# Side-chain replacements in a minibinder against SecB

The starting design was a 65-residue minibinder modelled in complex with SecB, a bacterial protein-export chaperone. Its first strand paired with an exposed target strand, while its helix lay across the neighbouring sheet.

Target sequence: MSDTPASPNNAAGPAGANPQNPPSLTVLAQYVKDLSFENPRAPEVYQANEAPKIDVNVDVQGRQLHTDQYEIELSVAARANQGDSAEVMFVTEATYAGIFEIKNVPKEQLEMLMLVECPRLLFPFMRQIVADATRNGNFPPLMLEPIDFMGIYIANAQRKAAAAANPQTEPAS

Starting binder: EEDEDRWRLFNIFIDSDGEMYVYVLGDDADEEFEEKMAEFDEEMERFRERREGRRERYRRRYRRW

Structure prediction before any mutation:
């Protein structure tokens, strides 16, 4: 009996789909590379009644370690000020990384995996690292909002497509 | 660049109002993003310098013969 589940094999498959060499993404390792937290106005800071104003920088970098192996680094720096003042409540910085094995994918799909899937996999761990650091500083935990990495990738692809279709623009006179 | 050790994939600044500014490798210069990052980096530099000073003193203490 051939009651195999319905297969989508009648559609044009994605580039690089090969049943003999299936595409794969494997997380080989994850680790903190750097972590710091500063609470320079403790304990006087805990008397503040103003909600903190928090600026966050998120940086994502990648590098190739070996054939099909990449390190993706997610770095976060967060600074909380007291209300509208320049008085700092806390500063925290962290770099969290993973080693990813990515096999049997076309180059275009490899770029998407590194820009979207790898940082998306790492981000919840970074969120917890930052939350723990701020909680241990006796602040309400800073819970980083989710980042729409797919949306960033799509917007970048749209900008690249527009640039390729547009000749050198003349400056406005 | 070919086979370089490291690529910056993107850099994101999120201000205290929740506004997100994004720079992706290969984008044109974005004056507003660069201004926001310059302000942020200036404030962070004091803390980064103090941290490096503490780490250097720590390394000297353990660099004995």
């Amino acid at each position: 009996m051939s009651d195999t589940p319905a297969s989508p094999n009648n559609a044009a498959g994605p580039a690089g789909a090969n049943p003999q060499n299936p595409p794969s993404l494997t997380v080989l390792a994850q680790y903190v590379k750097d972590l710091s937290f500063e609470n320079p106005r403790a304990p006087e800071v805990y008397q503040a009644n103003e909600a903190p104003k928090i600026d966050v920088n998120v940086d994502v970098q990648g590098r190739q370690l070996h054939t099909d192996q990449y390190e993706i680094e997610l770095s976060v720096a967060a600074r909380a000020n007291q209300g509208d003042s320049a008085e700092v409540m806390f500063v925290t910085e962290a770099t969290y990384a993973g080693i990813f094995e990515i096999k049997n994918v076309p180059k275009e799909q490899l770029e998407m995996l590194m820009l979207v899937e790898c940082p998306r996999l790492l981000f919840p761990f970074m969120r917890q690292i930052v939350a723990d650091a701020t909680r241990n500083g006796n602040f309400p935990p800073l819970m980083l909002e989710p980042i729409d990495f797919m949306g960033i990738y799509i917007a970048n692809a749209q900008r690249k497509a527009a640039a390729a279709a547009n000749p050198q623009t003349e400056p406005a006179s | 660049e070919e086979d370089e050790d490291r690529w910056r994939l993107f850099n994101i600044f999120i201000d205290s109002d929740g506004e997100m500014y994004v720079y992706v490798l290969g984008d044109d210069a974005d004056e507003e993003f660069e201004e926001k990052m310059a302000e942020f980096d200036e404030e962070m530099e004091r803390f980064r310098e103090r941290r490096e000073g503490r780490r250097e003193r720590y390394r000297r203490r353990y660099r004995r013969w």

All structures and binding effects here were computed, and none should be taken as measurements. Each variant was made from the incumbent, the best design up to that point, and compared with it.

## R to L at position 8

Binder R8, in the first strand, formed a salt bridge with target D59. Consider leucine here, which tended to worsen predicted binding. It only grazed target D59, V60 and Q61, and losing the charge pair was the likely cost.

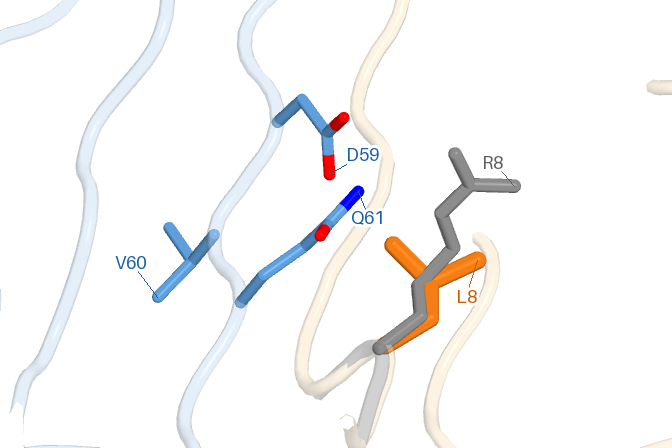
R to L at position 8 beside target D59, V60 and Q61, with the old side chain gray, the new one orange and the target blue. Dashes in these pictures mark polar contacts in a single prediction; the discussion ignores those that don't recur across predictions.

## R to Q at position 8, D to E at 27, F to M at 40

Binder R8 and loop residue D27 paired with target D59 and R159, while helix residue F40 rested on target D55, N57, A77 and R79. In simulations, this variant was predicted to bind far less favorably than the incumbent. Q8 hydrogen-bonded to D59, E27 found no lasting partner, and M40 left R79. The lost salt bridges may have contributed, but no replacement was isolated.

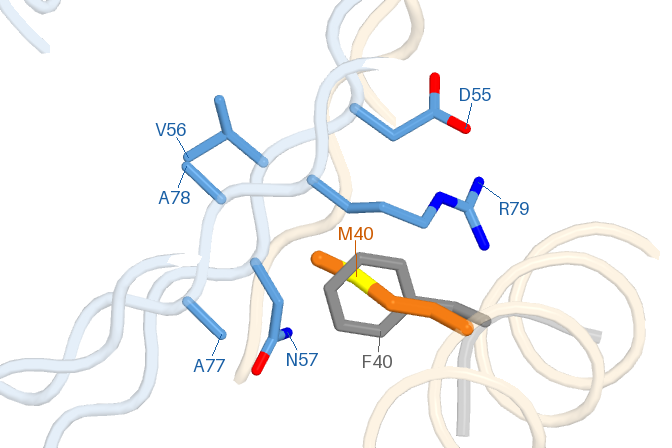
F to M at position 40, near target D55, N57, A77 and R79.

## I to L at position 14, F to I at 47, R to K at 51

Binder I14 paired backbones with target V56. In the binder's helix, F47 lay against target E38, V88 and V91, and R51 engaged target S36 and E93. For this variant, expected binding was much weaker than the incumbent's. L14 and I47 kept their predecessors' partners, but K51 switched to target E38, possibly disrupting the helix's polar network.

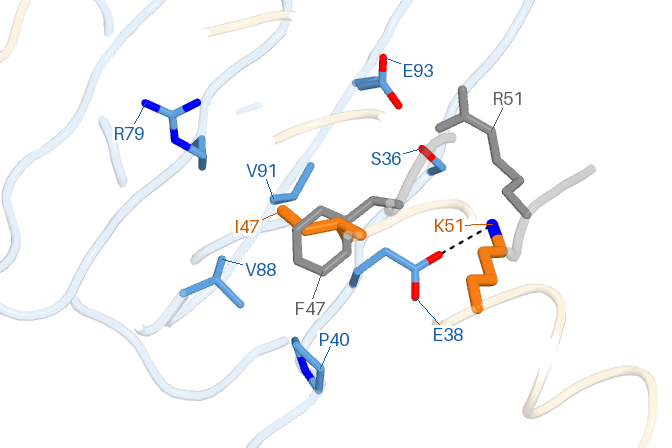
F to I at position 47 and R to K at 51, near target S36, E38, V91 and E93.

## W to S at position 7

Binder W7, at the start of the first strand, paired backbones with target G62 and leaned on target R63 and M114. Were the binder to take serine here, the predicted result would be a loss of binding. Only the backbone bond survived, and binder L9 lost touch with M114. A small polar residue may have supported this strand end poorly.

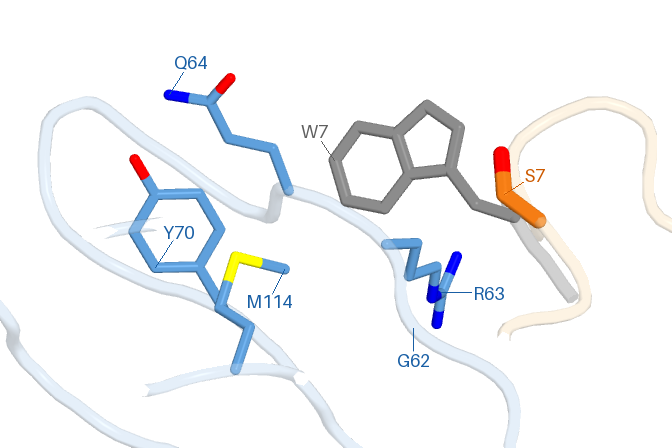
W to S at position 7, near target G62, R63 and M114.

## W to E at position 7, N to R at 11, R to D at 48

Binder W7 covered target G62, R63 and M114, strand residue N11 hydrogen-bonded to target N57, and helix residue R48 paired with target E93. Our model suggested that these replacements greatly hindered recognition. E7 kept only its backbone bond, R11 still reached N57, and D48 put a negative charge beside E93. That repulsion was one plausible contributor.

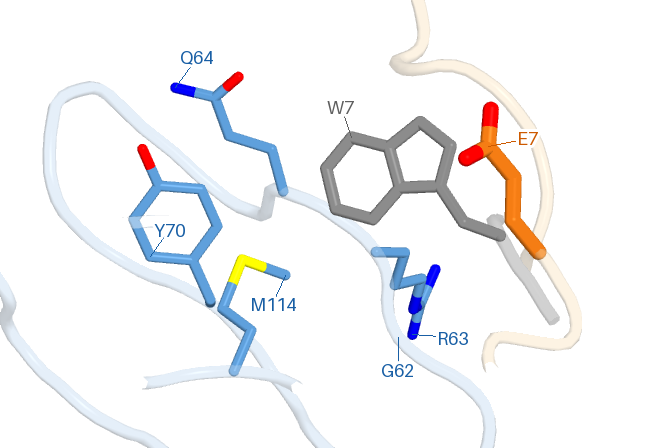
W to E at position 7, near target G62, R63 and M114.

## F to Y at position 47

Binder F47 touched target E38, V88 and V91. Consider tyrosine here, which tended to leave predicted binding about the same, so the incumbent stayed. Y47 kept those neighbours and added target P40, suggesting that the hydroxyl was accommodated without being useful.

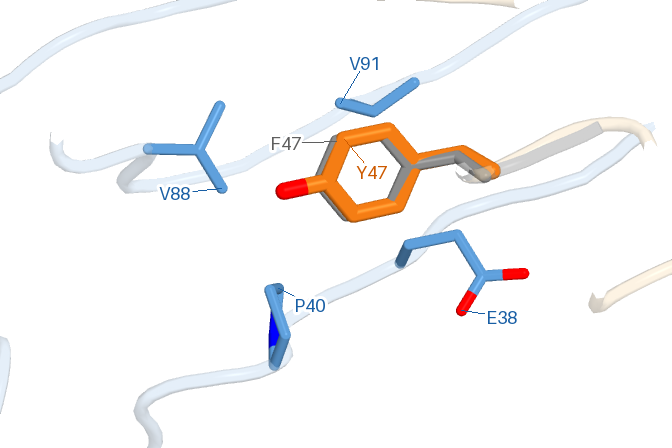
F to Y at position 47, near target E38, P40, V88 and V91.

## L to Q at position 9

Binder L9 paired backbones with target V60 and nestled among target V60, Q61, M114 and L115. In simulations, the glutamine variant's computed binding was far less favorable than the incumbent's. Q9 touched only Q61, and even the backbone bond disappeared. A polar amide was probably a poor match for this hydrophobic patch.

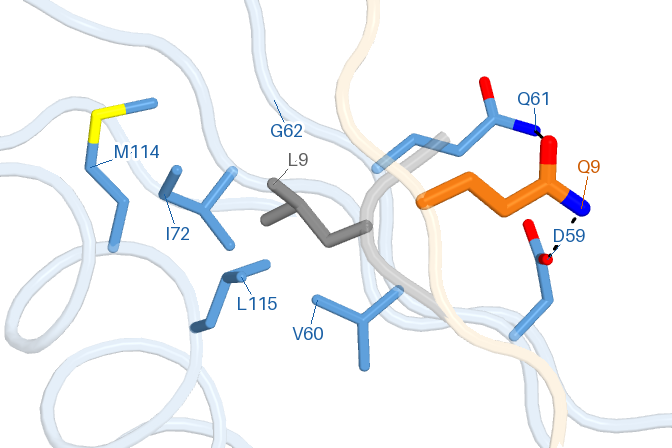
L to Q at position 9, near target V60, Q61, M114 and L115.

## F to L at position 10

Binder F10, in the first strand, paired backbones with target V60 and sat against target V60, L115 and F149. For the leucine variant, expected binding was stronger, and it became the incumbent. L10 retained V60 and F149, binder V24 picked up L115, and binder D27 gained a hydrogen bond to target N156. The smaller side chain may have let nearby parts of the binder settle against the target.

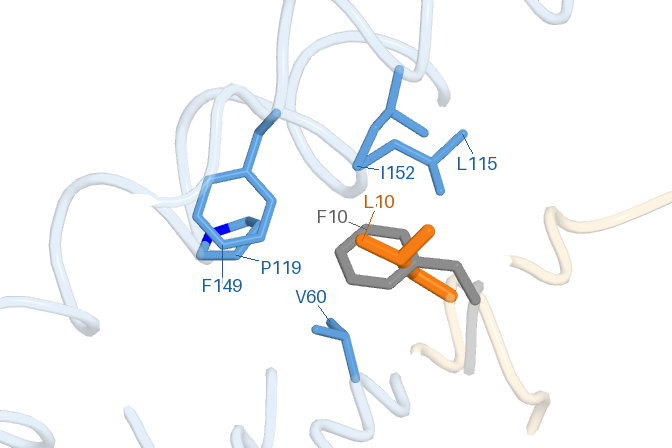
F to L at position 10, near target V60, L115 and F149.

## D to E at position 27

Binder D27 now hydrogen-bonded to target N156 and formed a salt bridge with target K160. Were it lengthened to glutamate, the predicted result would be a loss of binding. E27 paired with target R159 and K160 but gave up N156, and binder L25 lost its backbone bond to K160. Exact reach seemed to matter more than extra charge pairing.

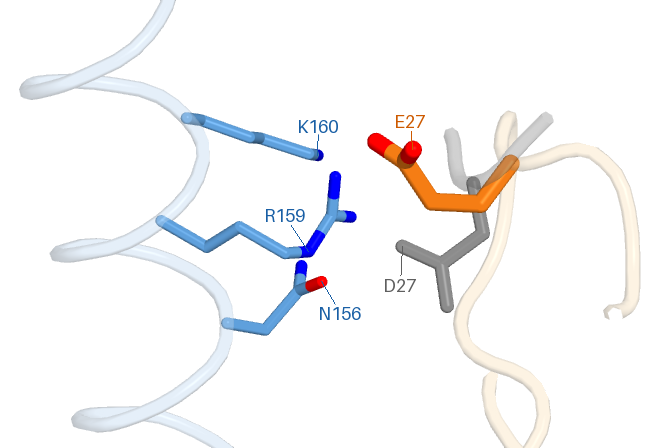
D to E at position 27, near target N156, R159 and K160.

## I to W at position 12, R to H at 51, R to Y at 54

Binder I12 bonded through its backbone to target N57 and V58 and touched target I147. On the binder's helix, R51 engaged target S36 and E93, and R54 paired with target E38. Our model suggested that these replacements severely hindered recognition. It could not place the binder reliably, so new contacts were unknown. Crowding by tryptophan and the removal of positive charge were both possible causes.

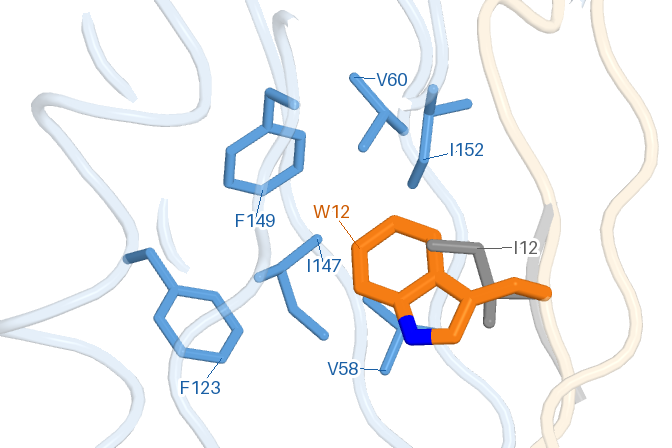
I to W at position 12, near target V58, I147 and F149.

## L to T at position 9, N to Q at 11, R to M at 51

Binder L9 sat among target V60, M114 and L115, binder N11 bonded to target N57, and binder R51 engaged target S36 and E93. Consider these replacements together, which tended to worsen predicted binding. T9 kept the strand pairing but lost M114, Q11 retained N57, and M51 moved to target E38 and P40. Reduced hydrophobic cover and the missing E93 salt bridge could each have contributed.

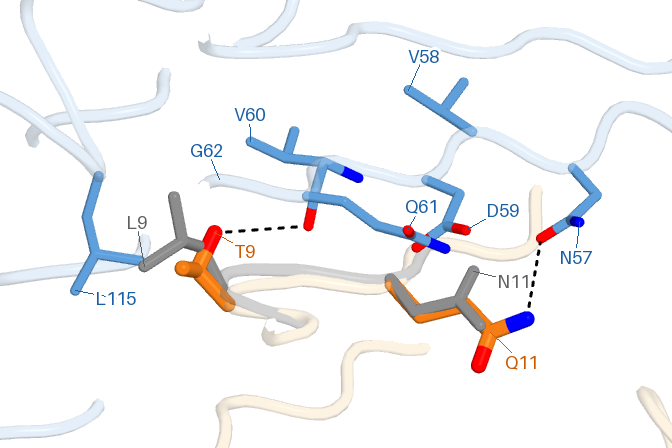
L to T at position 9 and N to Q at 11, near target N57, V60 and L115.

## F to W at position 47

In the incumbent, binder F47 rested on target V88 and V91. In simulations, the tryptophan variant was predicted to bind about as favorably and was not kept. The larger ring also reached target E38 and P40. As with tyrosine, this surface apparently had room for extra bulk but did not reward it.

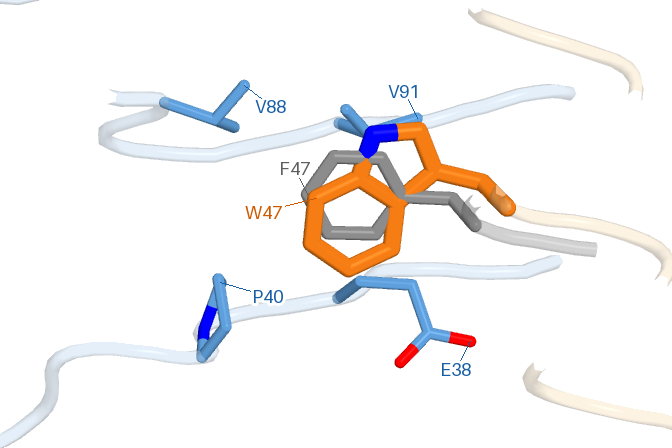
F to W at position 47, near target E38, P40, V88 and V91.

## L to Q at position 10, E to Q at 43, R to L at 48

Binder L10 touched target V60 and F149, while the binder's helix met target R79 through E43 and target E93 through R48. For this variant, expected binding was on par with the incumbent's, which stayed. Q10 kept its neighbours and hydrogen-bonded to the backbone of target L115, and Q43 bonded to R79. Both L48 and binder R51 lacked salt bridges to E93. The new hydrogen bonds may have offset those losses.

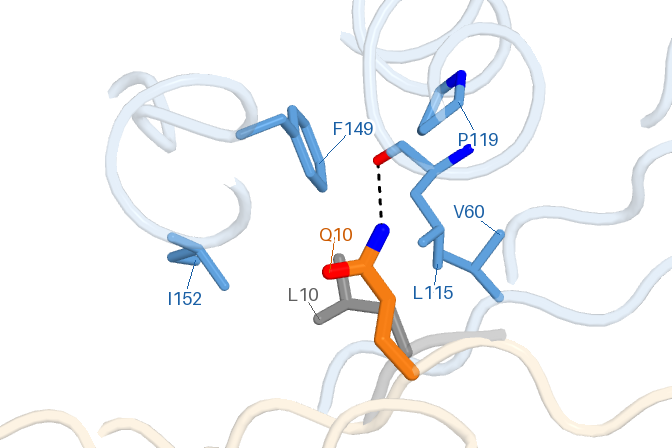
L to Q at position 10, near target V60, L115 and F149.

## R to K at position 8, G to I at 26, M to T at 37

Binder R8 paired with target D59, loop residue G26 brushed target K160, and helix residue M37 lay on target N57. Were the binder to take these replacements, the predicted result would be a large loss of binding. K8 missed D59 despite its charge, I26 made only glancing contact, and T37 left the target. Binder L25 also lost its bond to K160, perhaps because the loop needed glycine's flexibility, though the causes could not be separated.

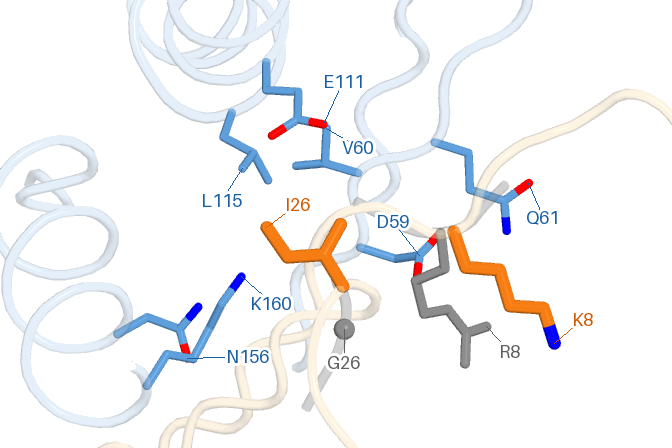
R to K at position 8 and G to I at 26, near target D59, L115 and K160.

## R to Y at position 6, D to G at 27, M to Y at 37

Binder loop residue R6 paired with target E73, despite lying near the positive target K33 and R63. Binder D27 held target N156 and K160, and binder M37 touched target N57. Our model suggested that these replacements strongly hindered recognition. Y6 hydrogen-bonded to R63 and Y37 stayed on N57, but G27 had no persistent contact. Losing salt bridges from both loops may have outweighed the relief from repulsion.

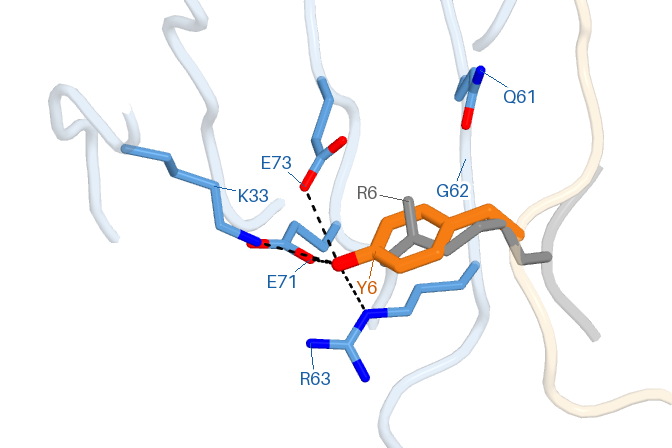
R to Y at position 6, near target K33, R63 and E73.

## I to P at position 12

Binder I12 bonded through its backbone to target N57 and V58, with its side chain on target I147. Consider proline here, which tended to worsen predicted binding sharply. No dependable arrangement of the complex emerged. Proline lacks a backbone NH and restricts backbone shape, so it probably broke the strand pairing.

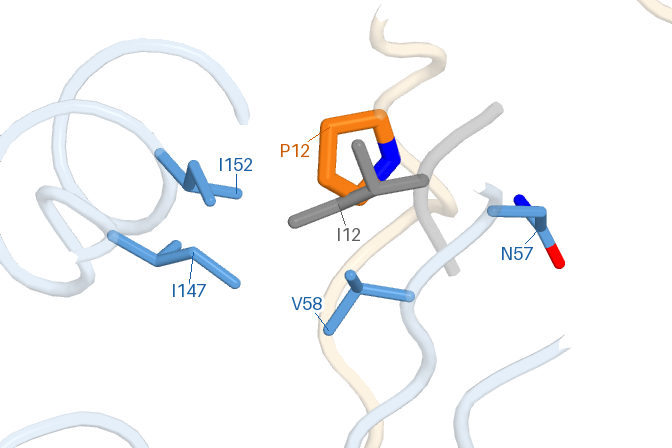
I to P at position 12, near target N57, V58, I147 and I152.

## F to W at position 40

Binder F40 lay over target D55, N57, A77 and R79. In simulations, the tryptophan variant was predicted to bind less favorably than the incumbent. W40 kept all of these neighbours and added target V56, so the contacts did not explain the decline.

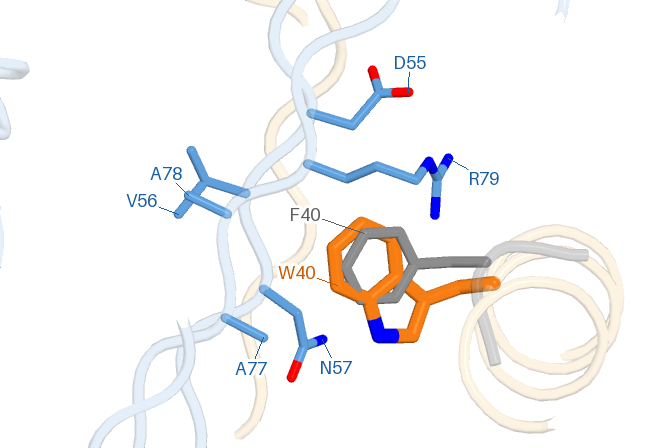
F to W at position 40, near target D55, V56, N57, A77 and R79.

## W to I at position 7, F to I at 13, E to M at 43

Binder W7 covered target G62, R63 and M114, strand residue F13 touched target D55, and binder E43 lay against target R79. For this variant, expected binding was stronger, and it became the incumbent.

I7 kept only the backbone bond to G62, I13 skimmed target V56 and N57, and M43 lay on R79 and bonded to it through the backbone. Binder N11 gained a bond to target D59, and binder I12 reached target I152. Tryptophan's packing was thus dispensable in this setting. Isoleucine's preference for strands may have helped, but no single replacement could be credited.

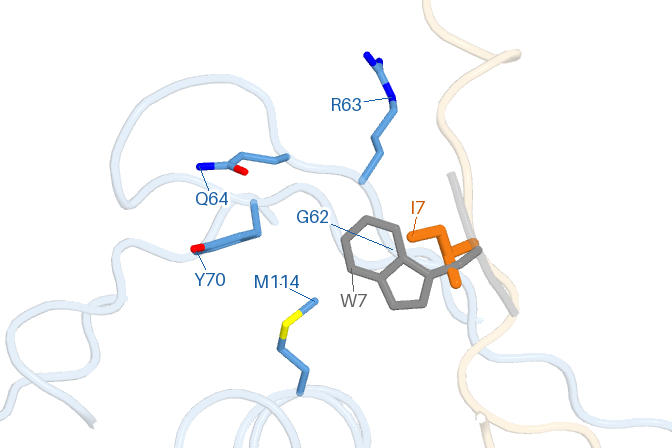
W to I at position 7, near target G62, R63 and M114.

## L to D at position 9

Binder L9 still paired with target V60 and sat against target Q61, M114 and L115. Were it to become aspartate, the predicted result would be a large loss of binding. The packing and backbone bond vanished, leaving a negative charge near target D59. As with glutamine, polarity probably suited the patch poorly, here with repulsion added.

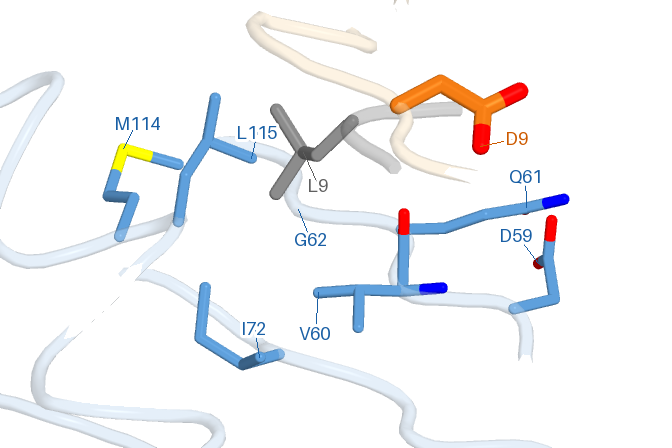
L to D at position 9, near target D59, V60, M114 and L115.

## The resulting design

The best design carried F to L at position 10, W to I at 7, F to I at 13 and E to M at 43. Its predicted binding was far better than the start's, with a confidently modelled interface.

Final binder: EEDEDRIRLLNIIIDSDGEMYVYVLGDDADEEFEEKMAEFDEMMERFRERREGRRERYRRRYRRW

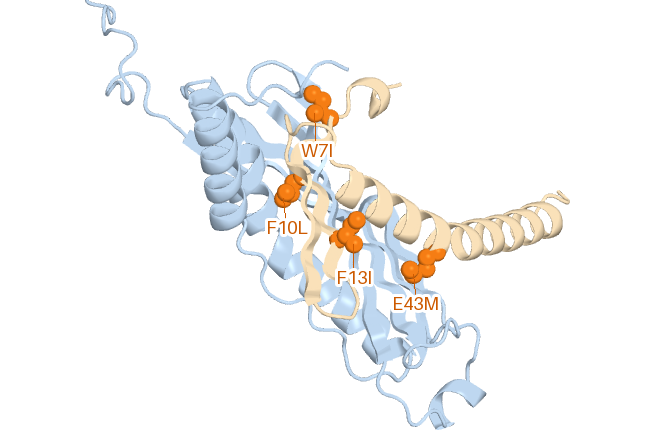
The final complex, with the target pale blue, the binder pale orange and the changed side chains as orange spheres.

## What SecB wanted from a binder

The predictions favored an unbroken binder strand at positions 7 to 14, paired with target V56 to G62. Position 9 needed a hydrophobic side chain against target M114 and L115. Leucine beat phenylalanine at 10, and isoleucines at 7 and 13 did well alongside methionine at 43.

The predictions also favored precisely fitted charges: binder R8 with target D59, and binder D27 with target N156 and K160. Arginines along the binder's helix faced target E38 and E93, although the E93 salt bridges were lost without penalty in one combination. Position 47 accepted each aromatic tried, whereas 40 preferred phenylalanine to tryptophan.

The changes to avoid, by these predictions, were proline within the paired strand, polar or acidic residues at 9, serine at 7, leucine at 8 and a longer acid at 27. Enlarging a side chain to touch more of the target did not by itself improve modelled binding.